Mutating an antibody Fv against a Methanosarcinales toxin

The target is the cytotoxic translational repressor of a toxin-antitoxin stability system from Methanosarcinales (residues written without a prefix): MSYDVLIERNAIREIKKFPKHDIQRIKETLKKLPDFPTGLDVKKLAGTRNIYRVRAGDYRILVELEINTLKVFSVIHRKQAYK

The starting Fv (heavy chain H: and light chain L:, each numbered sequentially) is: VH: EVQLVESGGGLIQPGGSLRLSCVVSGFTSDLDDMSWIRQAPGKGLEWVSVIILGTIKYYADSVKGRFTISRDSSQNTLYLQMNSLRAEDTAVYYCARDDDYFDAWGQGTLVTVSS VL: DIQMTQSPSPLSASVGDRVTITCQASQDISNLLNWYQQKPGKAPKLLIHDADSLQAGVPSRFSGSGSGTDFTFTISSLQPEDIATYYCQQDWYSRGTFGGGTKVEIK

Modelled complex:
Amino acid sequence: MSYDVLIERNAIREIKKFPKHDIQRIKETLKKLPDFPTGLDVKKLAGTRNIYRVRAGDYRILVELEINTLKVFSVIHRKQAYK
Amino acid sequence: EVQLVESGGGLIQPGGSLRLSCVVSGFTSDLDDMSWIRQAPGKGLEWVSVIILGTIKYYADSVKGRFTISRDSSQNTLYLQMNSLRAEDTAVYYCARDDDYFDAWGQGTLVTVSS
Amino acid sequence: DIQMTQSPSPLSASVGDRVTITCQASQDISNLLNWYQQKPGKAPKLLIHDADSLQAGVPSRFSGSGSGTDFTFTISSLQPEDIATYYCQQDWYSRGTFGGGTKVEIK
Repeated sequence: MSYDVLIERNAIREIKKFPKHDIQRIKETLKKLPDFPTGLDVKKLAGTRNIYRVRAGDYRILVELEINTLKVFSVIHRKQAYK
Repeated sequence: EVQLVESGGGLIQPGGSLRLSCVVSGFTSDLDDMSWIRQAPGKGLEWVSVIILGTIKYYADSVKGRFTISRDSSQNTLYLQMNSLRAEDTAVYYCARDDDYFDAWGQGTLVTVSS
Repeated sequence: DIQMTQSPSPLSASVGDRVTITCQASQDISNLLNWYQQKPGKAPKLLIHDADSLQAGVPSRFSGSGSGTDFTFTISSLQPEDIATYYCQQDWYSRGTFGGGTKVEIK
């Protein structure tokens, strides 16, 4: 089963601010999202119905899982996660 | 300063195929964030397709499965492969840089799909 | 998809008038709304991004406001060169959809 991946504009804007090496790692992880959760380091966020984080090196890609859609709404550095 | 030049439009019969090109100049050859937008004669603007971060591709529902966006960074060129063309695909097709918003547009190329 | 409803659809005004165009989104899009101007036979031109940020080189008589679902575009004093069609565009998912456009004409 393959998901339709939607990325919020604000998540794209945050990705572009990261160092170029980190952006490349994030891009590689984003390419795998249609096959979520296969081949990904995934955890469900406690206290949520459908929010997951996907690891991309030192970064966390936050997604909302819907029936046919995976919505990327944030990408954050692990030190800033859960502020 | 960015310049975008579309080409490849023309008259084609329904069911036919065309490939549009958009040559980008005036900045580094980063084609990571680019869109195609179309406008039927006398109608409004309709988003068609985007490539994001060089790898992630989206399509409007009206063109999914028929159109393919791609790029060739060595030639600074964005492509739109249009297959199984229909009358409702008749439009001027623009390429645009999609750097958070459409801040640079080409002049457009006309595609007419008619018997 | 996010539907954008733009009004008025056509608009006639006199030189010097204050012109107001509104745009409503079918869901909350924060401030991720852009305004474009298109003159006949030309490609669209970005005027305002992120609801209220004026693009460089765009005259200060153009302005935008709003957030959430309701957005406003204003020309404080209409000039003859402002005859064009104006489009709003949402950019929430980087799959931007456009409003239907507002053609502005001089009376």

All structures and outcomes here are computed predictions, and none has been tested by experiment.

1. H:G54F, in CDR-H2, is disfavored by the calculation relative to the starting design, our first baseline. The glycine has no steady contact with the target, and with phenylalanine there the complex cannot be placed reliably. No lost contact explains this, though the loop may need glycine's flexibility or lack room for a ring.

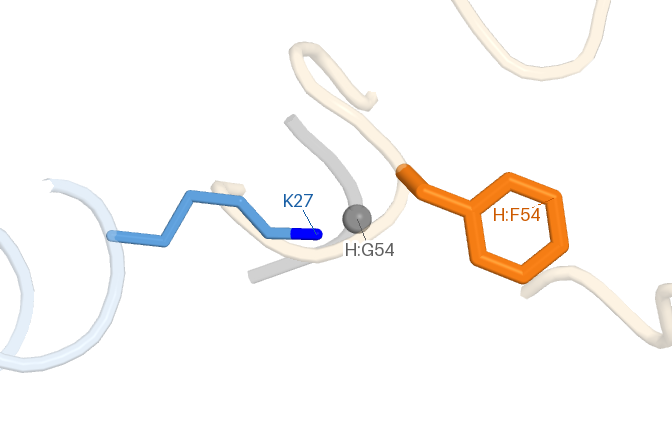
H:G54F beside target K27, with the old residue in gray, the new one in orange and the target in blue. Each close-up shows one of several predicted models, with close polar atoms joined by dashes; the text counts only contacts that most of the models share.

2. The calculation strongly disfavors H:D99W + L:Y93N + L:S94E. In the baseline, H:D99 in CDR-H3 forms a salt bridge with K16. In CDR-L3, L:Y93 lies against L6, E8 and K71, while L:S94 only grazes I7, R9 and I12. The new design gives up that acid and the tyrosine ring, but its pose is uncertain and no single mutation can be blamed.

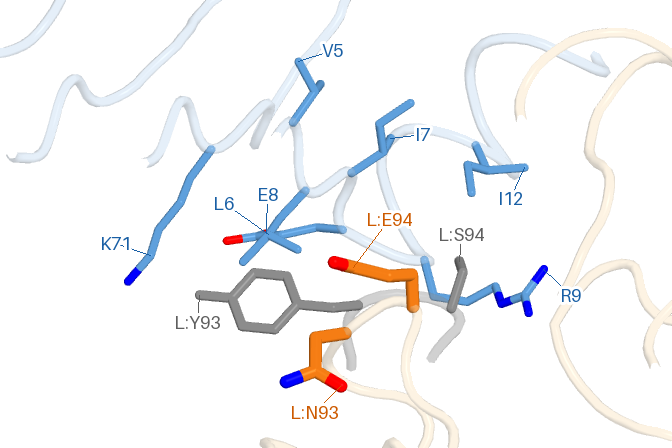
L:Y93N + L:S94E laid onto the baseline pose, with target V5 to R9, I12 and K71.

3. H:D32Y + L:Y93H + L:S94R is strongly disfavored. It removes the CDR-H1 carboxylate that pairs with K27, shrinks the ring at L:93 and puts a long cation near R9. Any of these could hurt, and the model offers no dependable pose to tell them apart.

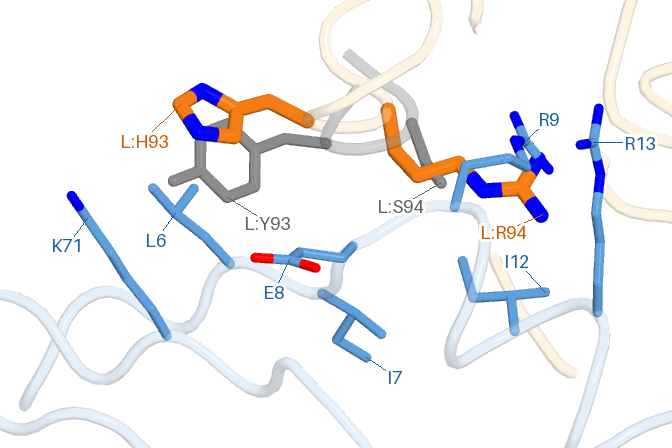
L:Y93H + L:S94R laid onto the baseline pose, with target L6 to R9, I12, R13 and K71.

4. H:Y58F, in CDR-H2, comes out disfavored. The tyrosine rests on V5 and L6 and hydrogen bonds to the backbone of the target strand from V5 to I7. Phenylalanine still meets the strand, at V5 and I7, but has no hydroxyl to make those bonds. In this background, their loss apparently goes uncompensated.

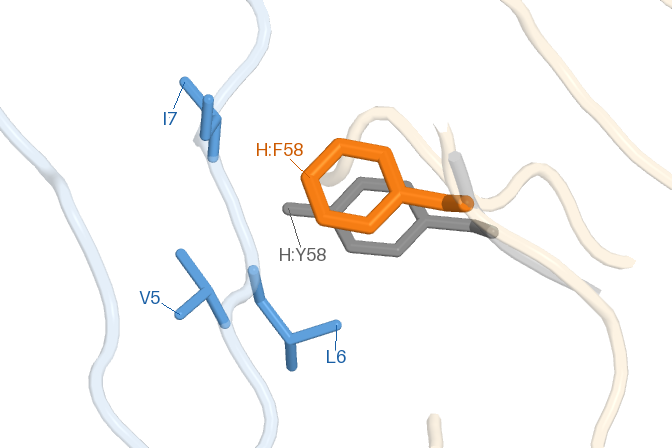
H:Y58F with target V5, L6 and I7.

5. H:L53P + H:D99E + L:Y93H is heavily disfavored by the calculation. H:L53 in CDR-H2 normally sits against the helical residues I15 and K27, with a backbone hydrogen bond to K27. Proline could distort that loop, glutamate lengthens the acid paired with K16, and histidine changes the ring over L6. With the pose unresolved, the cause stays open.

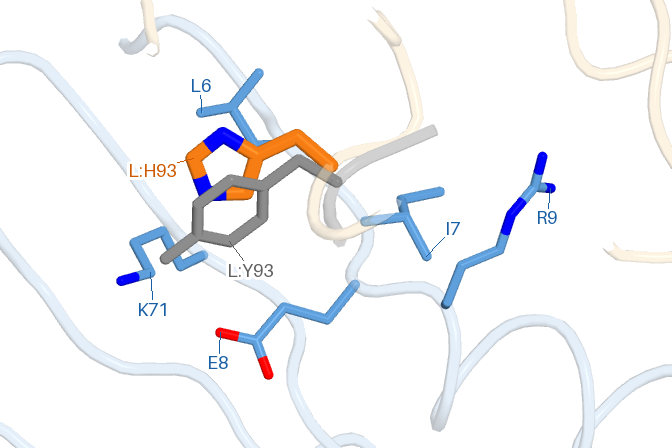
L:Y93H with target L6 to R9 and K71.

6. The calculation disfavors L:Y93L. Tyrosine's contacts with L6, E8 and K71 give way to a complex that cannot be modelled with confidence. Since this mutation stands alone, it suggests that hydrophobicity is not enough here, and that a broad, flat ring spans these residues better than a branched chain.

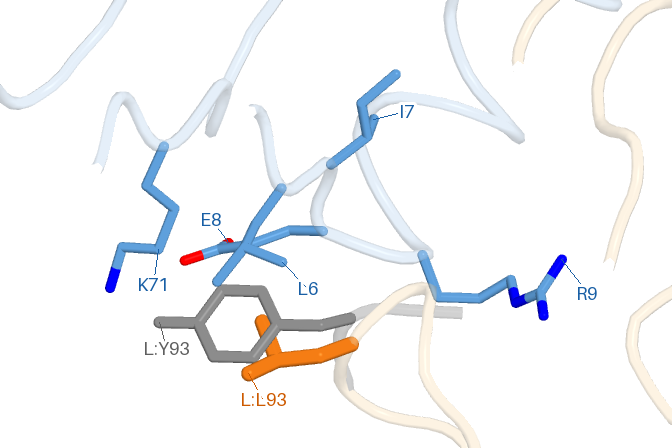
L:Y93L with target L6 to R9 and K71.

7. L:R95S, in CDR-L3, is strongly disfavored. The arginine leans on L6 and forms a salt bridge with D4, whereas the serine design has no well-defined pose. Serine is probably too short to reach the strand, although the mutation cannot separate the value of the packing from that of the charge.

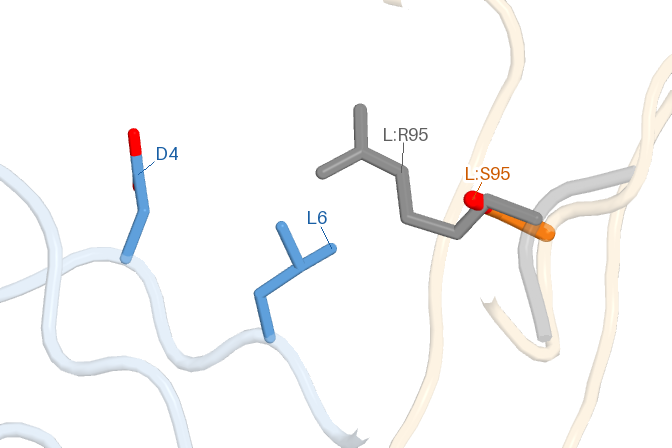
L:R95S with target D4 and L6.

8. L:Y93E is disfavored by a wide margin, and no trustworthy pose emerges. Glutamate might in principle pair with K71, but it also sacrifices the ring over L6 and brings a negative charge near E8. That combination may be why it fares worse than leucine.

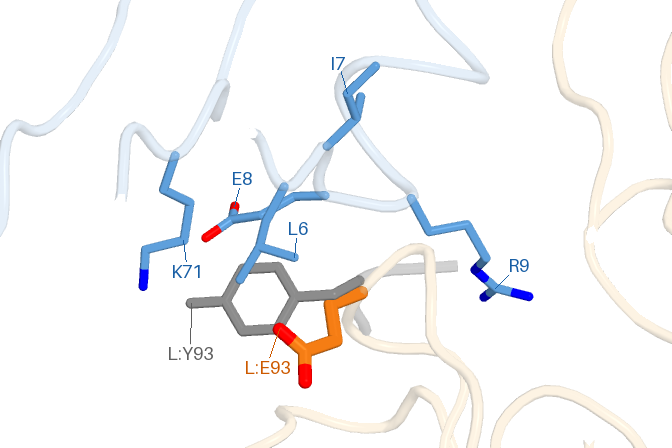
L:Y93E with target L6 to R9 and K71.

9. The calculation strongly disfavors H:L53G + H:I56V + H:Y58F. All three trim CDR-H2, removing the leucine side chain from I15 and K27, a methyl group from the residue touching I7 and L30, and the hydroxyl that bonds to the strand. The binding mode becomes uncertain, plausibly because so much of the loop's contact surface goes at once.

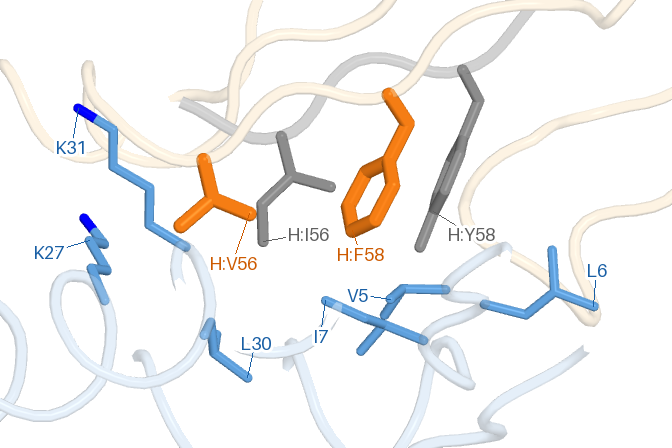
H:I56V + H:Y58F with target V5 to I7, K27, L30 and K31.

10. L:Y93R is disfavored. Arginine keeps the contacts with L6 and K71, presumably through its long aliphatic stem, but loses the one with E8 and holds its positive charge close to K71. Neither charge tried alone at this position matches tyrosine, and the starting design remains the baseline.

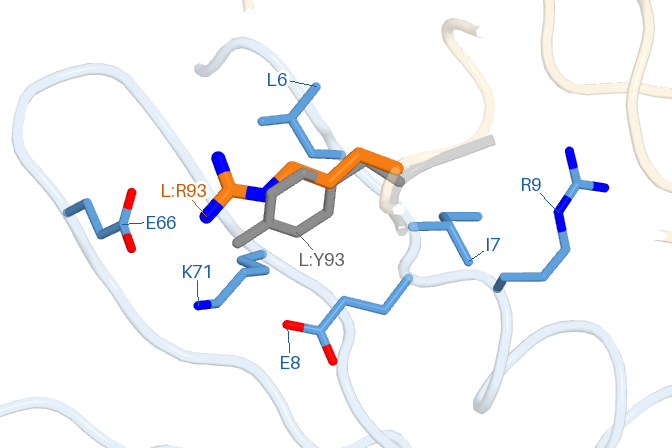
L:Y93R with target L6 to R9, E66 and K71.

11. L:W92F, in CDR-L3, is favored by the calculation and becomes the baseline. Like tryptophan, phenylalanine rests against E8 in a target loop and keeps the main-chain hydrogen bond with R9. Next door, L:Y93 gains a contact with I7. The smaller ring seems to do the same job while letting CDR-L3 settle closer to the strand.

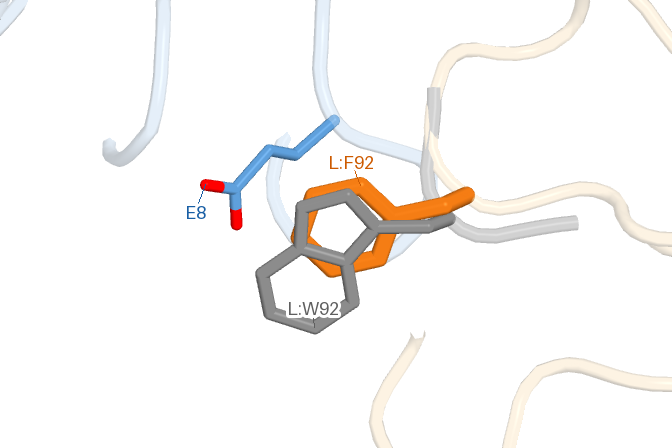
L:W92F with target E8.

12. The calculation favors H:Y58F + H:D100H + L:G96S, and all three pass into the baseline. In CDR-H3, H:H100 gives up the aspartate's salt bridge with R13 but stays against that residue, adding a contact with R9 and a hydrogen bond to N10. H:F58 trades the tyrosine's packing and hydrogen bond at V5 for contact with I7. Position L:96 in CDR-L3 has no steady target contact before or after. Elsewhere, H:L53 picks up I12 and H:I56 picks up K27 and K31, while L:Y93 leaves I7 and the salt bridges from L:D50 to R13 and L:R95 to D4 disappear. Broader packing on the helices appears to outweigh the lost ion pairs. No one mutation can take the credit, and H:Y58F alone is disfavored in the starting background.

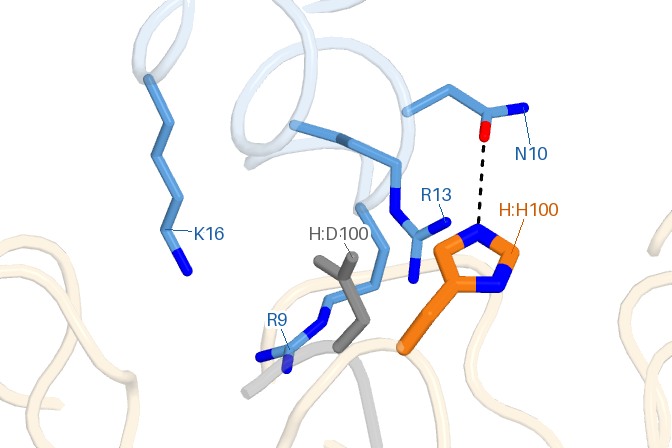
H:D100H with target R9, N10, R13 and K16.

13. H:L53E is strongly disfavored. The baseline leucine nestles among I12, I15, K16 and K27. Glutamate keeps both lysine contacts and the backbone hydrogen bond to K27, and it reaches I23, but it leaves I12 and I15. H:I56 also loses L30 and K31, and H:D33 loses a salt bridge with R9. New salt bridges from H:K64 and L:R95 to D4 do not compensate. Despite the surrounding lysines, this spot seems to need a nonpolar side chain.

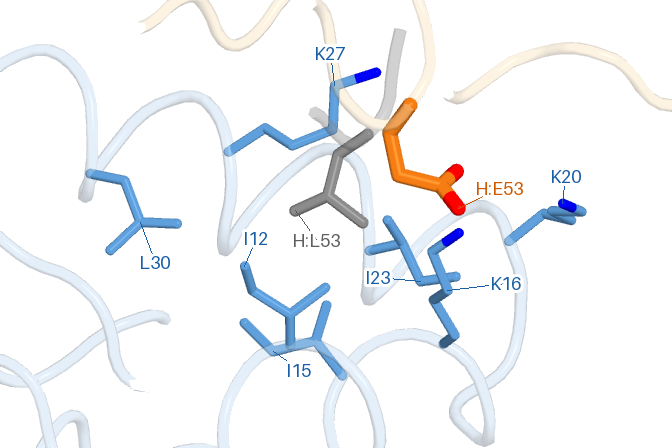
H:L53E with target I12, I15, K16, K20, I23, K27 and L30.

14. H:D99W is neither favored nor disfavored, so the baseline keeps its aspartate. In this background H:D99 merely brushes R9, and tryptophan finds no steady partner, although neighboring H:D98 loses a backbone hydrogen bond to R9. The tolerance hints that the light-chain mutations are the trouble in design 2, but the baseline there has a salt bridge from H:D99 to K16 to lose.

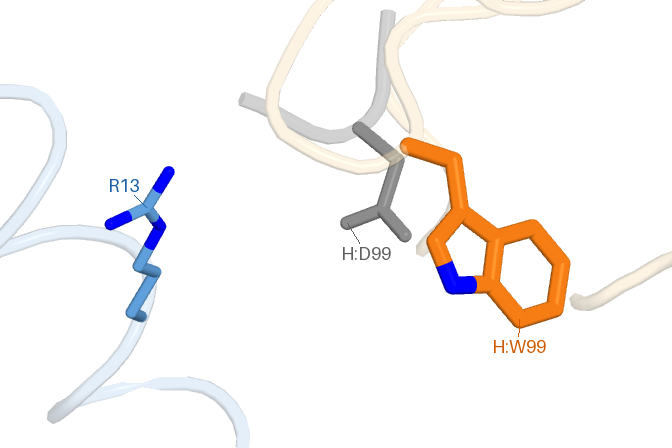
H:D99W with target R13.

15. The calculation heavily disfavors H:L53V. Valine retains the packing and backbone hydrogen bond at K27 but no longer touches I12, I15 or K16. Taken with the glutamate result, this suggests that the position needs both nonpolar character and enough length to reach the two isoleucines.

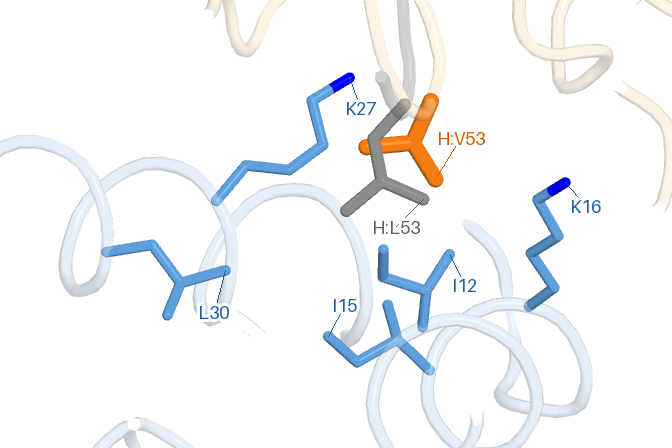
H:L53V with target I12, I15, K16, K27 and L30.

16. H:I52V + H:I56T + L:Y93F comes out disfavored. In CDR-H2, H:V52 still touches I12, and in CDR-L3, L:F93 preserves the contacts with L6, E8 and K71. The visible change is at H:56, where isoleucine lies against K27, L30 and K31 but the smaller, polar threonine only skims K27. That makes H:I56T the likeliest cause, though it is not tested alone.

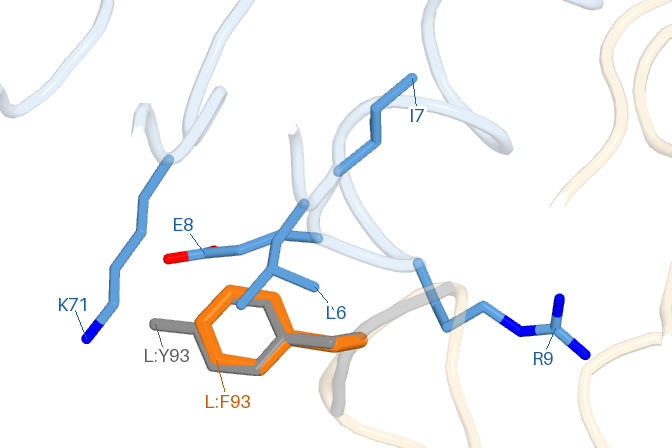
L:Y93F with target L6 to R9 and K71.

17. H:L31D, in CDR-H1, leaves the calculation essentially indifferent and is not kept. The leucine's backbone hydrogen bond to K16 is replaced by a salt bridge from aspartate to K27. Meanwhile H:L53 loses I12, and H:I56 loses K27 and K31, so the new ion pair may simply offset the lost contacts.

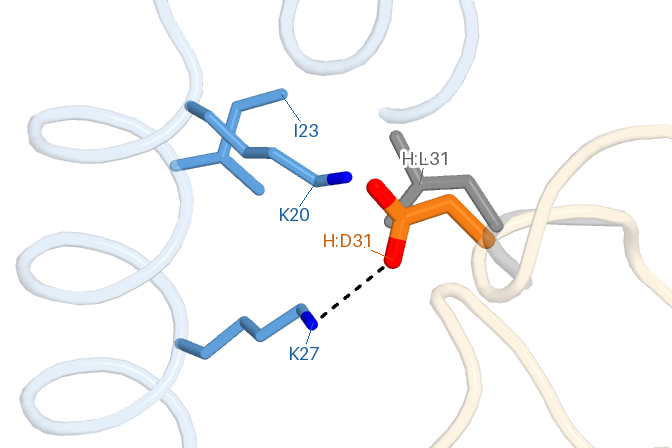
H:L31D with target K20, I23 and K27.

18. L:L32R, in CDR-L1, is favored by the calculation and joins the baseline. The leucine makes only glancing contact with N10, and the arginine has no steady contact with the target at all. The contacts therefore do not explain the gain.

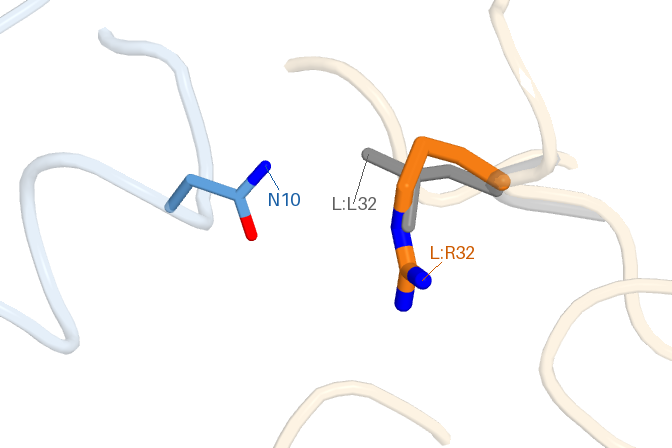
L:L32R with target N10.

The best design overall is design 18: VH: EVQLVESGGGLIQPGGSLRLSCVVSGFTSDLDDMSWIRQAPGKGLEWVSVIILGTIKFYADSVKGRFTISRDSSQNTLYLQMNSLRAEDTAVYYCARDDHYFDAWGQGTLVTVSS VL: DIQMTQSPSPLSASVGDRVTITCQASQDISNRLNWYQQKPGKAPKLLIHDADSLQAGVPSRFSGSGSGTDFTFTISSLQPEDIATYYCQQDFYSRSTFGGGTKVEIK

It carries H:Y58F + H:D100H + L:L32R + L:W92F + L:G96S. The calculation strongly favors it over the starting design, and its interface is predicted with confidence.

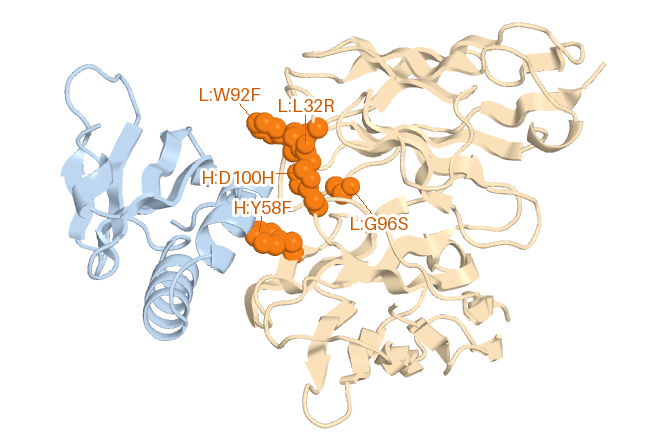
The whole final complex, with the target in pale blue, the binder in pale orange and the side chains that differ from the start as orange spheres.

Against this target, the predictions favor nonpolar packing from CDR-H2 onto the helices, even though those helices are rich in lysine and arginine. The clearest preference is leucine at H:53, which reaches I12 and I15 between K16 and K27. Around it, H:I52 meets I12, H:T55 meets K27, and H:I56 covers K27, L30 and K31. Glycine is preferred to phenylalanine at H:54.

Along the target's first strand and the following loop, the favored design uses aromatic rings and backbone hydrogen bonds. H:F58 lies on I7, L:F92 on E8, and L:Y93 across L6, E8 and K71. The main chains of L:F92 and L:S94 bond to R9 and I7, respectively, and the long side chain of L:R95 rests on L6.

Charge pairing appears useful in particular places. H:D33 pairs with R9 and K16, and H:D98 with R9, while histidine at H:100 lies against R9 and R13 without a salt bridge. H:31 and H:99 each tolerate the single mutation tried, and arginine is favored at L:32 for no visible reason.

The predictions argue against shortening or charging H:53, replacing L:Y93 with an aliphatic or charged residue, cutting L:R95 back to serine and, less certainly, trimming H:I56. Extra salt bridges bring no predicted benefit in these designs when they come at the expense of packing on the helices.